# Binding an EthD domain-containing protein from *Bordetella genomosp. 8* with a helical minibinder

The target is an EthD domain-containing protein, and the sequence shown may be only one domain of it. The binder is a 79-residue minibinder. All structures and binding outcomes here are computed, not measured, and any of them could be mistaken.

Target sequence: MEVPMVKHISLIHRHPGESVADFRAYWLDVHSQLVKGVLPGLRKYVANFPVDVSHAEPLASGRQLSCDAIVELHFDSLDALKAAIRSPGWQSEKRKASSARLIDLSLNQYMIADEVPIALDA

Starting binder sequence: SDPLKDALQDLIDIMRNQIEELKDLGVSDADIKRLEAQLRKIEALAKTFKDDPASMREYVKAVRELRETYDELEERLRR

Backbone model:
Amino acid sequence: MEVPMVKHISLIHRHPGESVADFRAYWLDVHSQLVKGVLPGLRKYVANFPVDVSHAEPLASGRQLSCDAIVELHFDSLDALKAAIRSPGWQSEKRKASSARLIDLSLNQYMIADEVPIALDA
Amino acid sequence: SDPLKDALQDLIDIMRNQIEELKDLGVSDADIKRLEAQLRKIEALAKTFKDDPASMREYVKAVRELRETYDELEERLRR
């Protein structure tokens, strides 16, 4: 069984004035179902929401990310990812409208990552 | 044409297909009837949808309720 090797990672921001609760609910209850229906070859789909650590001592060096969430879309290969992104469903105006409703696209940042698991000792 | 409203309508078709899948797997008529009633509420909300926060919250809440029912029934089928 092959592990997915390539991911599309997006650092996304909600629109000004939208609550975190409304942003999260639209994504998890509505938008995600549309995405699953139009992204062929999708192997894993993860939403990462910030945990409130405002009262904790620093847990790492550097600055915390300012995005509202990180999206992961996993594929078997770069070619599979490219095919999914180019698909008619993903390129449809309906999918684009849902993404634009969820995400302030003017702030969106993304990376295409090669996933390399590092084994932990047994 | 309003592509966001159209996307919300497409979700109704997705949920209808999911209900048919549970029906095909032998979920009880009473449970299917509950899911279908939830879907009719979502259909009504989509039909009158205005692009404002209150209208969206009502739609999303109704979808979440159906998803919760669906997940409960799907879990029971696995056991």

## The site

The binder sits on two helical stretches of the target. One runs from Asp22 to Leu34 and offers Ala25, Tyr26, Val30 and Leu34 for packing, with Asp22 and Asp29 as negative charges and Gln33 as a polar group. The other runs from Glu93 to Arg101, with Ala97 in the middle and Lys94 and Arg101 as positive charges.

The binder answers with helix 1 and helix 3. In the starting model, helix 1 places Pro3 and Leu4 by Ala97, Asp6, Ala7 and Asp10 by Lys94, and Leu11 by Val30 and Gln33. Helix 3 sets Met56 against Tyr26 and Arg101, and Tyr59 and Val60 against Val30. Its Arg57 and Arg64 form salt bridges with the target's Asp22 and Asp29.

Each trial below edits the working design, meaning the best version so far.

## Glu20, the loop and Arg67

Trial 1 is E20K, on helix 1. Versus the working design, the E20K variant is probably an equally good binder, so the edit is not carried forward. Glu20 has no steady contact with the target, and neither does Lys20. The reversed charge therefore has little to act on directly. The model also puts the binder's Arg67 near the target's Lys36, a pairing of like charges.

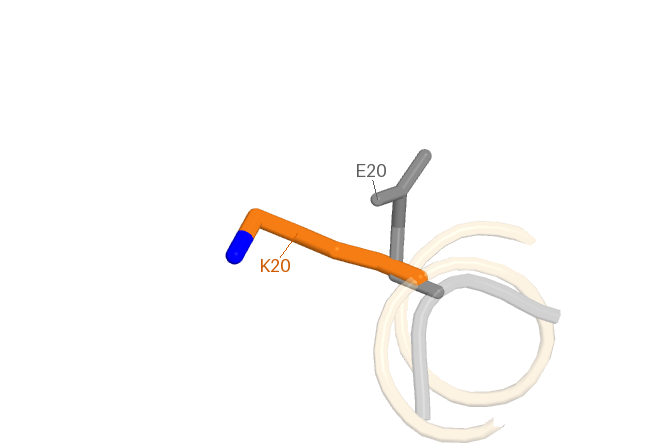
Close-up of E20K, with the old side chain in gray and the new one in orange; no target residue is close enough to be drawn. The close-ups each come from a single predicted structure, whose polar contacts are dashed; the text follows the consensus of the predictions, so the two can differ.

Trial 2 is D51G + R67L, one edit in the loop before helix 3 and one on helix 3. In the model, the pair renders the binder stickier toward the target, and both edits join the working design. Position 51 has no steady target contact before or after. Arg67 only grazes the target's Gln33, whereas Leu67 packs against Asp29. Leu11 also reaches Leu34, and Val63 reaches Asp29. The extra packing may help, but the edits came together, so the gain can't be assigned to either one.

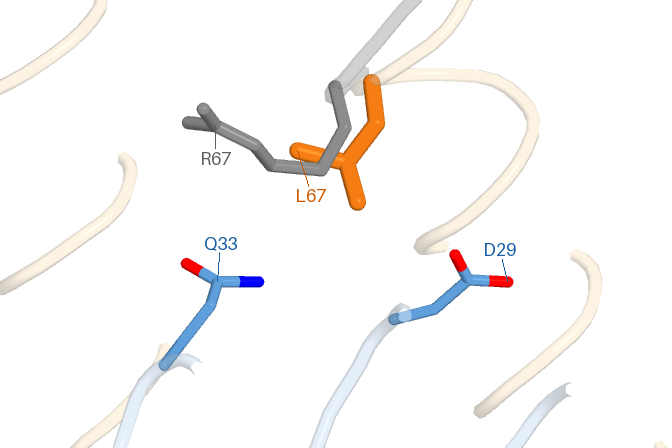
Close-up of R67L, with the target's Asp29 and Gln33 drawn.

## The middle of helix 1, and Arg57 across from it

Trial 3 is L11E, in the middle of helix 1. L11E likely disfavors complex formation, and by a large margin, so Leu11 stays. Leu11 packs against the target's Val30, Gln33 and Leu34, while the Glu11 variant has no binding pose the model can trust. A likely reason is that a charged side chain is a poor replacement for a nonpolar one beside Val30 and Leu34.

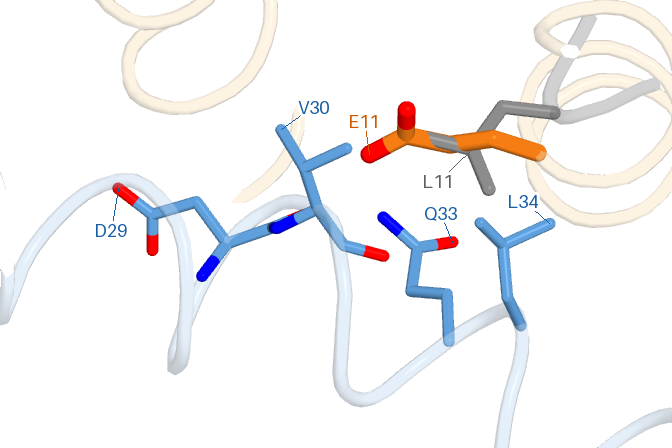
Close-up of L11E, laid onto the earlier design's pose, with the target's Asp29, Val30, Gln33 and Leu34 drawn.

Trial 4 is L8R + R57Y, one edit on each binding helix. Following L8R + R57Y, the complex shows severely impaired predicted binding, and the working design is kept. Leu8 makes only slight contact with Val30, but Arg57 forms a salt bridge with the target's Asp22. Tyrosine carries no positive charge to replace it, which may be part of the loss. No reliable pose comes out, and the trial can't say how much each edit contributes.

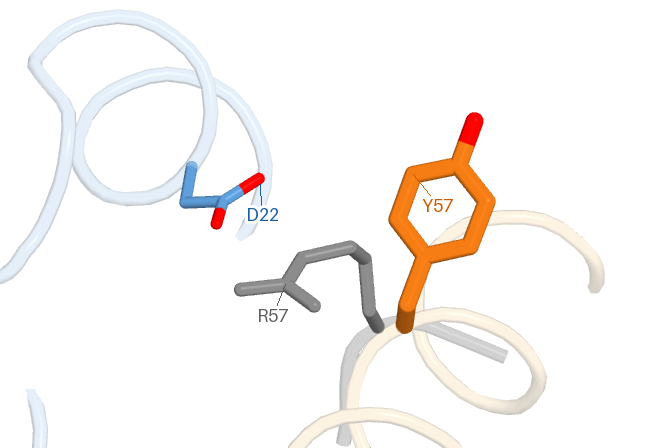
Close-up of R57Y, laid onto the earlier design's pose, with the target's Asp22 drawn.

## The start of helix 1, beside Ala97

Trial 5 is L4F, near the start of helix 1. Versus the working design, the L4F variant is probably a far weaker binder, and Leu4 stays. Leu4 packs against the target's Ala97 and Arg101. Phe4 keeps both and adds Tyr26 and Ser98, so the contacts don't explain the drop. The larger aromatic ring may simply suit this spot poorly.

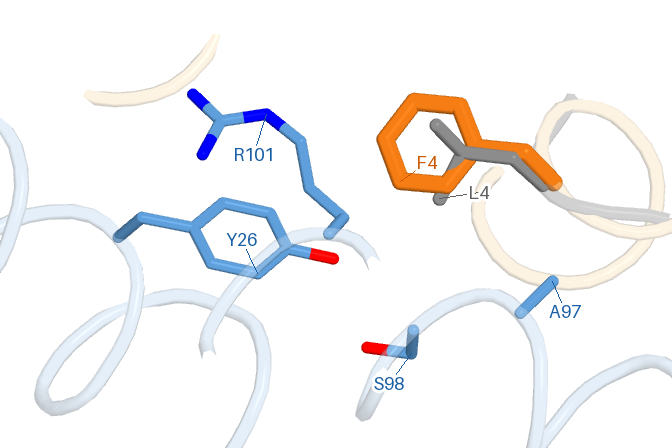
Close-up of L4F, with the target's Tyr26, Ala97, Ser98 and Arg101 drawn.

Trial 6 is L4I, a subtler change at the same position. The model renders this binder much less sticky toward the target, so isoleucine is not adopted. Ile4 still touches Ala97 and Arg101. The differences lie elsewhere: Pro3 loses Glu93, Ala7 loses Lys94 and Leu67 loses Asp29, while Val60 gains Asp29. Isoleucine is as greasy as leucine but branches differently, so shape rather than polarity may be what matters.

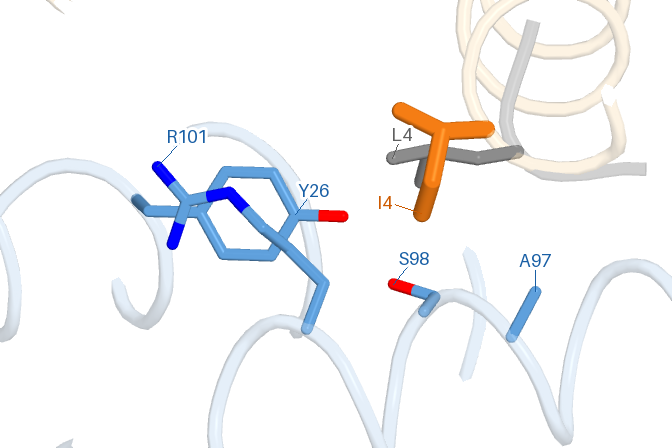
Close-up of L4I, with the target's Tyr26, Ala97, Ser98 and Arg101 drawn.

Trial 7 is L4P, again at position 4. L4P likely disfavors complex formation strongly, and leucine is retained. The contacts Leu4 makes with Ala97 and Arg101 have no dependable counterpart, because the variant yields no trustworthy pose. Proline is smaller than leucine and restricts the backbone, and either property could be to blame.

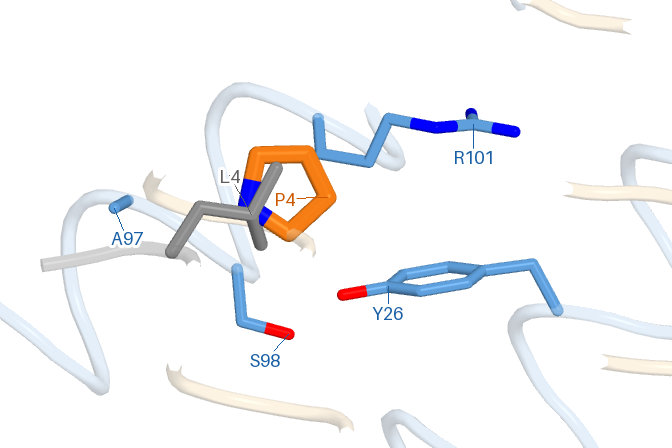
Close-up of L4P, with the target's Tyr26, Ala97, Ser98 and Arg101 drawn.

Trial 8 is P3R, one residue earlier. Following P3R, the complex shows badly impaired predicted binding, and Pro3 remains. Pro3 rests against the target's Glu93 and Ala97. An arginine might have been expected to pair with Glu93, yet the model finds no convincing pose. The target's own positive charges nearby, such as Lys94, may make a further one unwelcome.

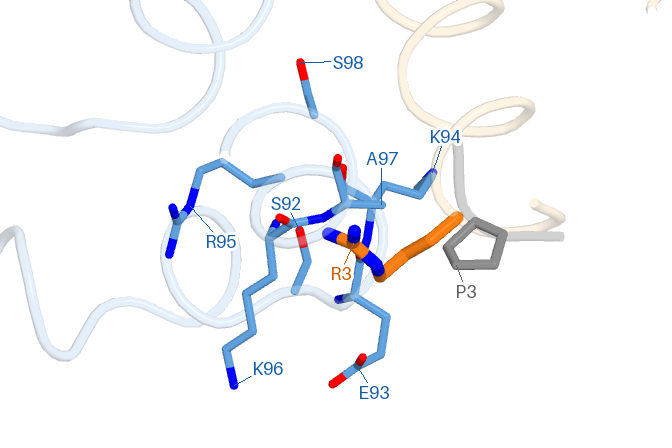
Close-up of P3R, laid onto the earlier design's pose, with the target's Ser92, Glu93, Lys94, Arg95, Lys96, Ala97 and Ser98 drawn.

## Beside Asp29 and Lys94

Trial 9 is L67I, on helix 3. Versus the working design, the L67I variant is probably an equally good binder, and Leu67 is kept. Both side chains pack against the target's Asp29. Leu11 loses its contact with Leu34, apparently at little cost. The two residues are similar in size and equally nonpolar, which fits the even result.

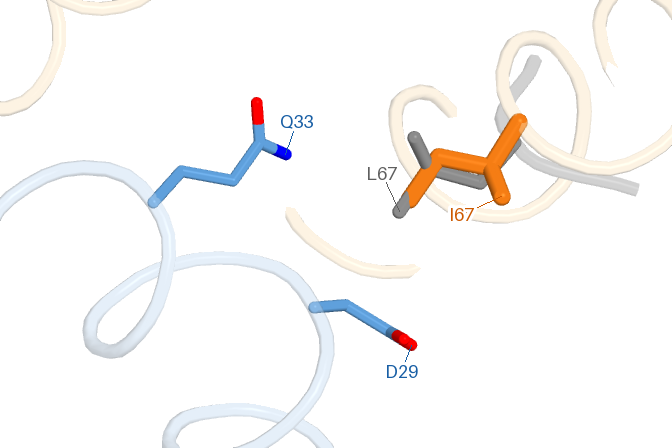
Close-up of L67I, with the target's Asp29 and Gln33 drawn.

Trial 10 is D6E, on helix 1. The model renders the binder no more or less sticky toward the target, and Asp6 stays. Asp6 lies against the target's Lys94, and so does Glu6. The negative charge beside a lysine is preserved, which probably accounts for the tie.

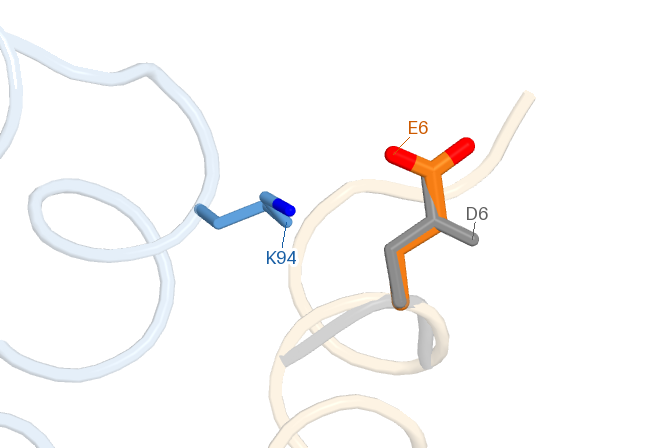
Close-up of D6E, with the target's Lys94 drawn.

## Helix 1 along Ala97, Gln33 and Leu34

Trial 11 is M15N, further along helix 1. M15N likely favors complex formation, and Asn15 enters the working design. Met15 makes only marginal contact with the target's Gln33, while Asn15 forms a hydrogen bond with it. Matching a polar residue with a polar partner is a plausible source of the gain.

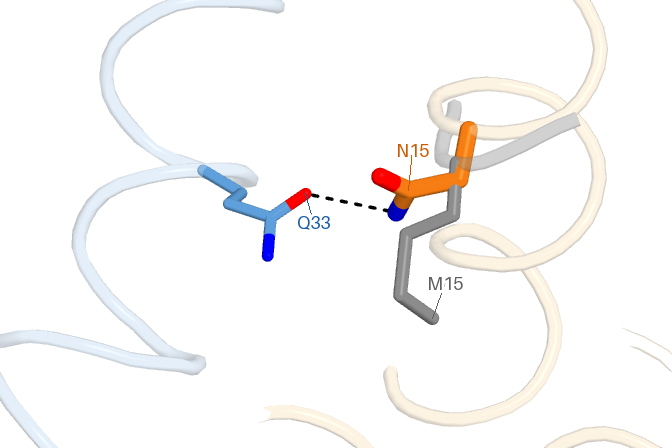
Close-up of M15N, with the target's Gln33 drawn.

Trial 12 is L4I once more, now with Asn15 in place. Following L4I, the complex shows impaired predicted binding, though the drop is less severe than in the earlier background. Leu4 stays. Ile4 again keeps Ala97 and Arg101, while Pro3 loses Glu93 and Val63 loses Val30. As before, side-chain shape is the likeliest difference.

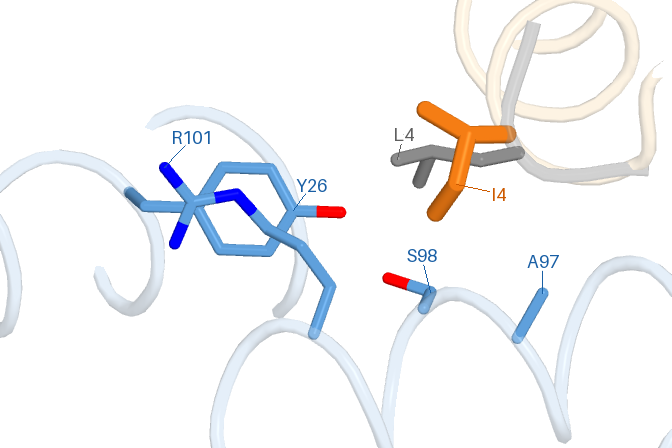
Close-up of L4I in the later working design, with the target's Tyr26, Ala97, Ser98 and Arg101 drawn.

Trial 13 is L11D. Versus the working design, the L11D variant is probably a far weaker binder, and the edit is dropped. Leu11 packs against Val30, Gln33 and Leu34, but with Asp11 no credible pose emerges. As with glutamate, a negative charge seems ill suited to these largely nonpolar surroundings.

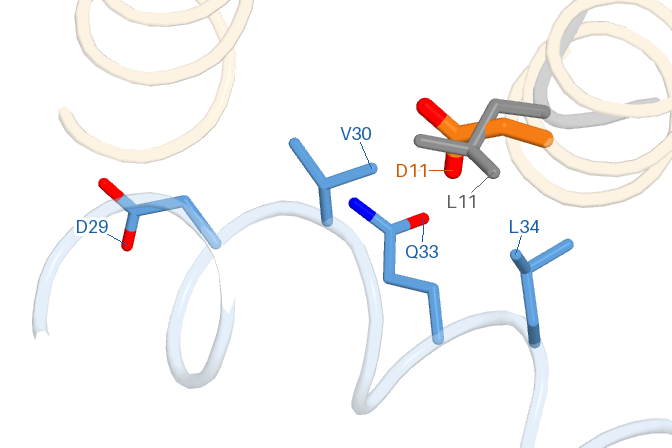
Close-up of L11D, laid onto the earlier design's pose, with the target's Asp29, Val30, Gln33 and Leu34 drawn.

Trial 14 is L11V, at the same position. The model renders the binder stickier toward the target, and Val11 is carried forward. Val11 touches only Leu34, giving up Val30 and Gln33, while the binder's Ile14 now packs against Gln33. Valine stays nonpolar but is smaller, which may let the neighborhood settle better. The direct contacts alone would not have predicted a gain.

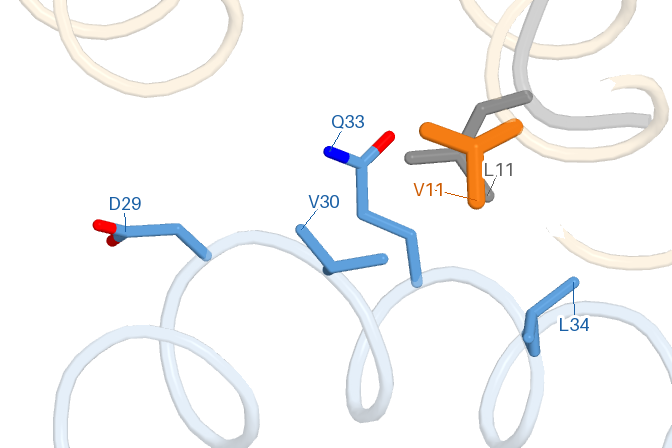
Close-up of L11V, with the target's Asp29, Val30, Gln33 and Leu34 drawn.

Trial 15 is N15I. N15I likely disfavors complex formation, so Asn15 is kept. The hydrogen bond from Asn15 to Gln33 disappears, and Ile15 has no steady target contact. Ile14 also leaves Gln33. Val11 and a hydrogen bond from Gln18 reach Gln33 instead, and Arg57 packs against Asp22, but these don't appear to compensate. Isoleucine can't offer a polar side chain to Gln33, which probably matters.

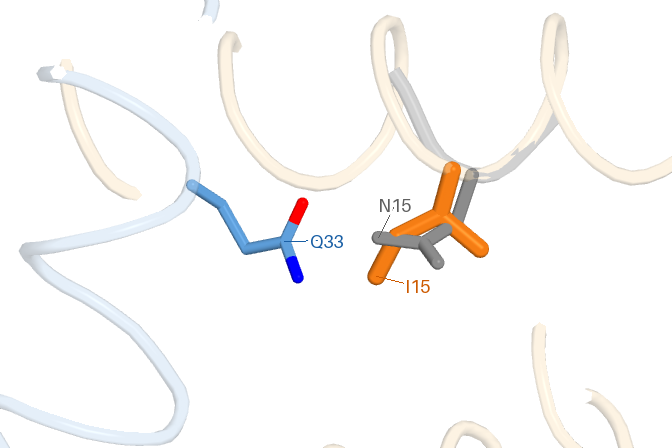
Close-up of N15I, with the target's Gln33 drawn.

## Helix 3 at Val30

Trial 16 is Y59F. Following Y59F, the complex shows unchanged predicted binding, and Tyr59 stays. Tyrosine and phenylalanine both pack against the target's Val30. They differ by one hydroxyl, so the aromatic ring is probably the part that counts here.

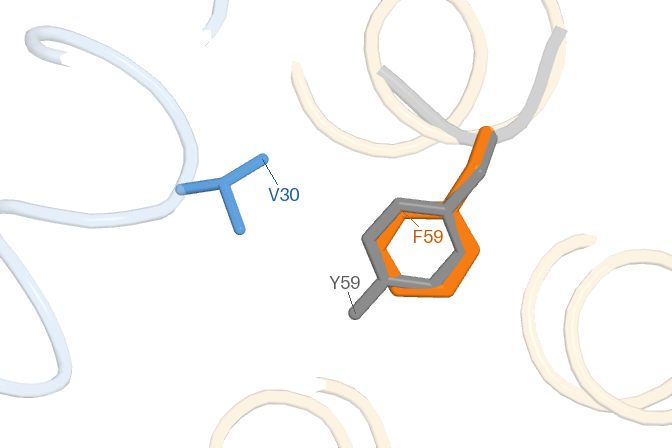
Close-up of Y59F, with the target's Val30 drawn.

## The final design

The best design is the one reached with L11V. It carries D51G, R67L, M15N and L11V, and is predicted to bind far better than the starting design.

Final binder sequence: SDPLKDALQDVIDINRNQIEELKDLGVSDADIKRLEAQLRKIEALAKTFKGDPASMREYVKAVRELLETYDELEERLRR

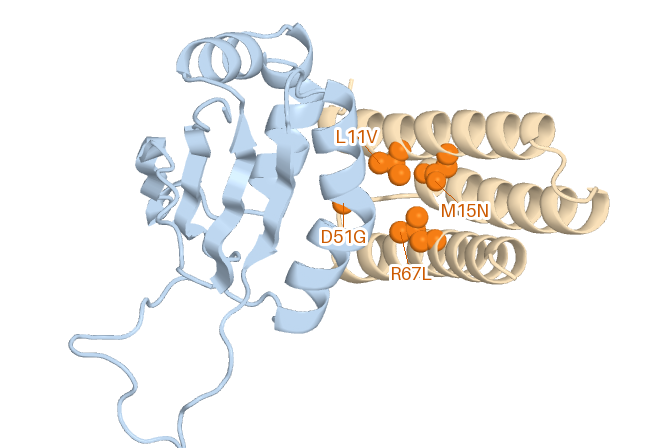
The whole final complex, with the target in pale blue, the binder in pale orange and the side chains that differ from the start as orange spheres.

## What this target wants from a binder

The predictions favor a nonpolar start to helix 1, with proline at position 3 and leucine at position 4, against Ala97 and Arg101. Position 4 is exacting: phenylalanine, isoleucine and proline all look worse there, even when the contacts survive. Position 6 wants a negative charge near Lys94, and aspartate or glutamate will do.

Position 11 wants a modest nonpolar side chain near Leu34. Valine is predicted to beat leucine, while both acids are strongly disfavored. Position 15 favors asparagine, which can hydrogen-bond to Gln33, over methionine or isoleucine.

On helix 3, an aromatic residue at 59 suits Val30. Leucine and isoleucine look interchangeable at 67, although the benefit of replacing the original arginine was only seen together with D51G. Arg57 and Arg64 face Asp22 and Asp29, and keeping those salt bridges seems prudent. The evidence is thin, though: Arg57 was changed only alongside Leu8, and Arg64 was never tested.

Above all, the predictions advise against putting acids among the nonpolar contacts at position 11, or an arginine at position 3. They also warn against judging an edit by its contacts alone.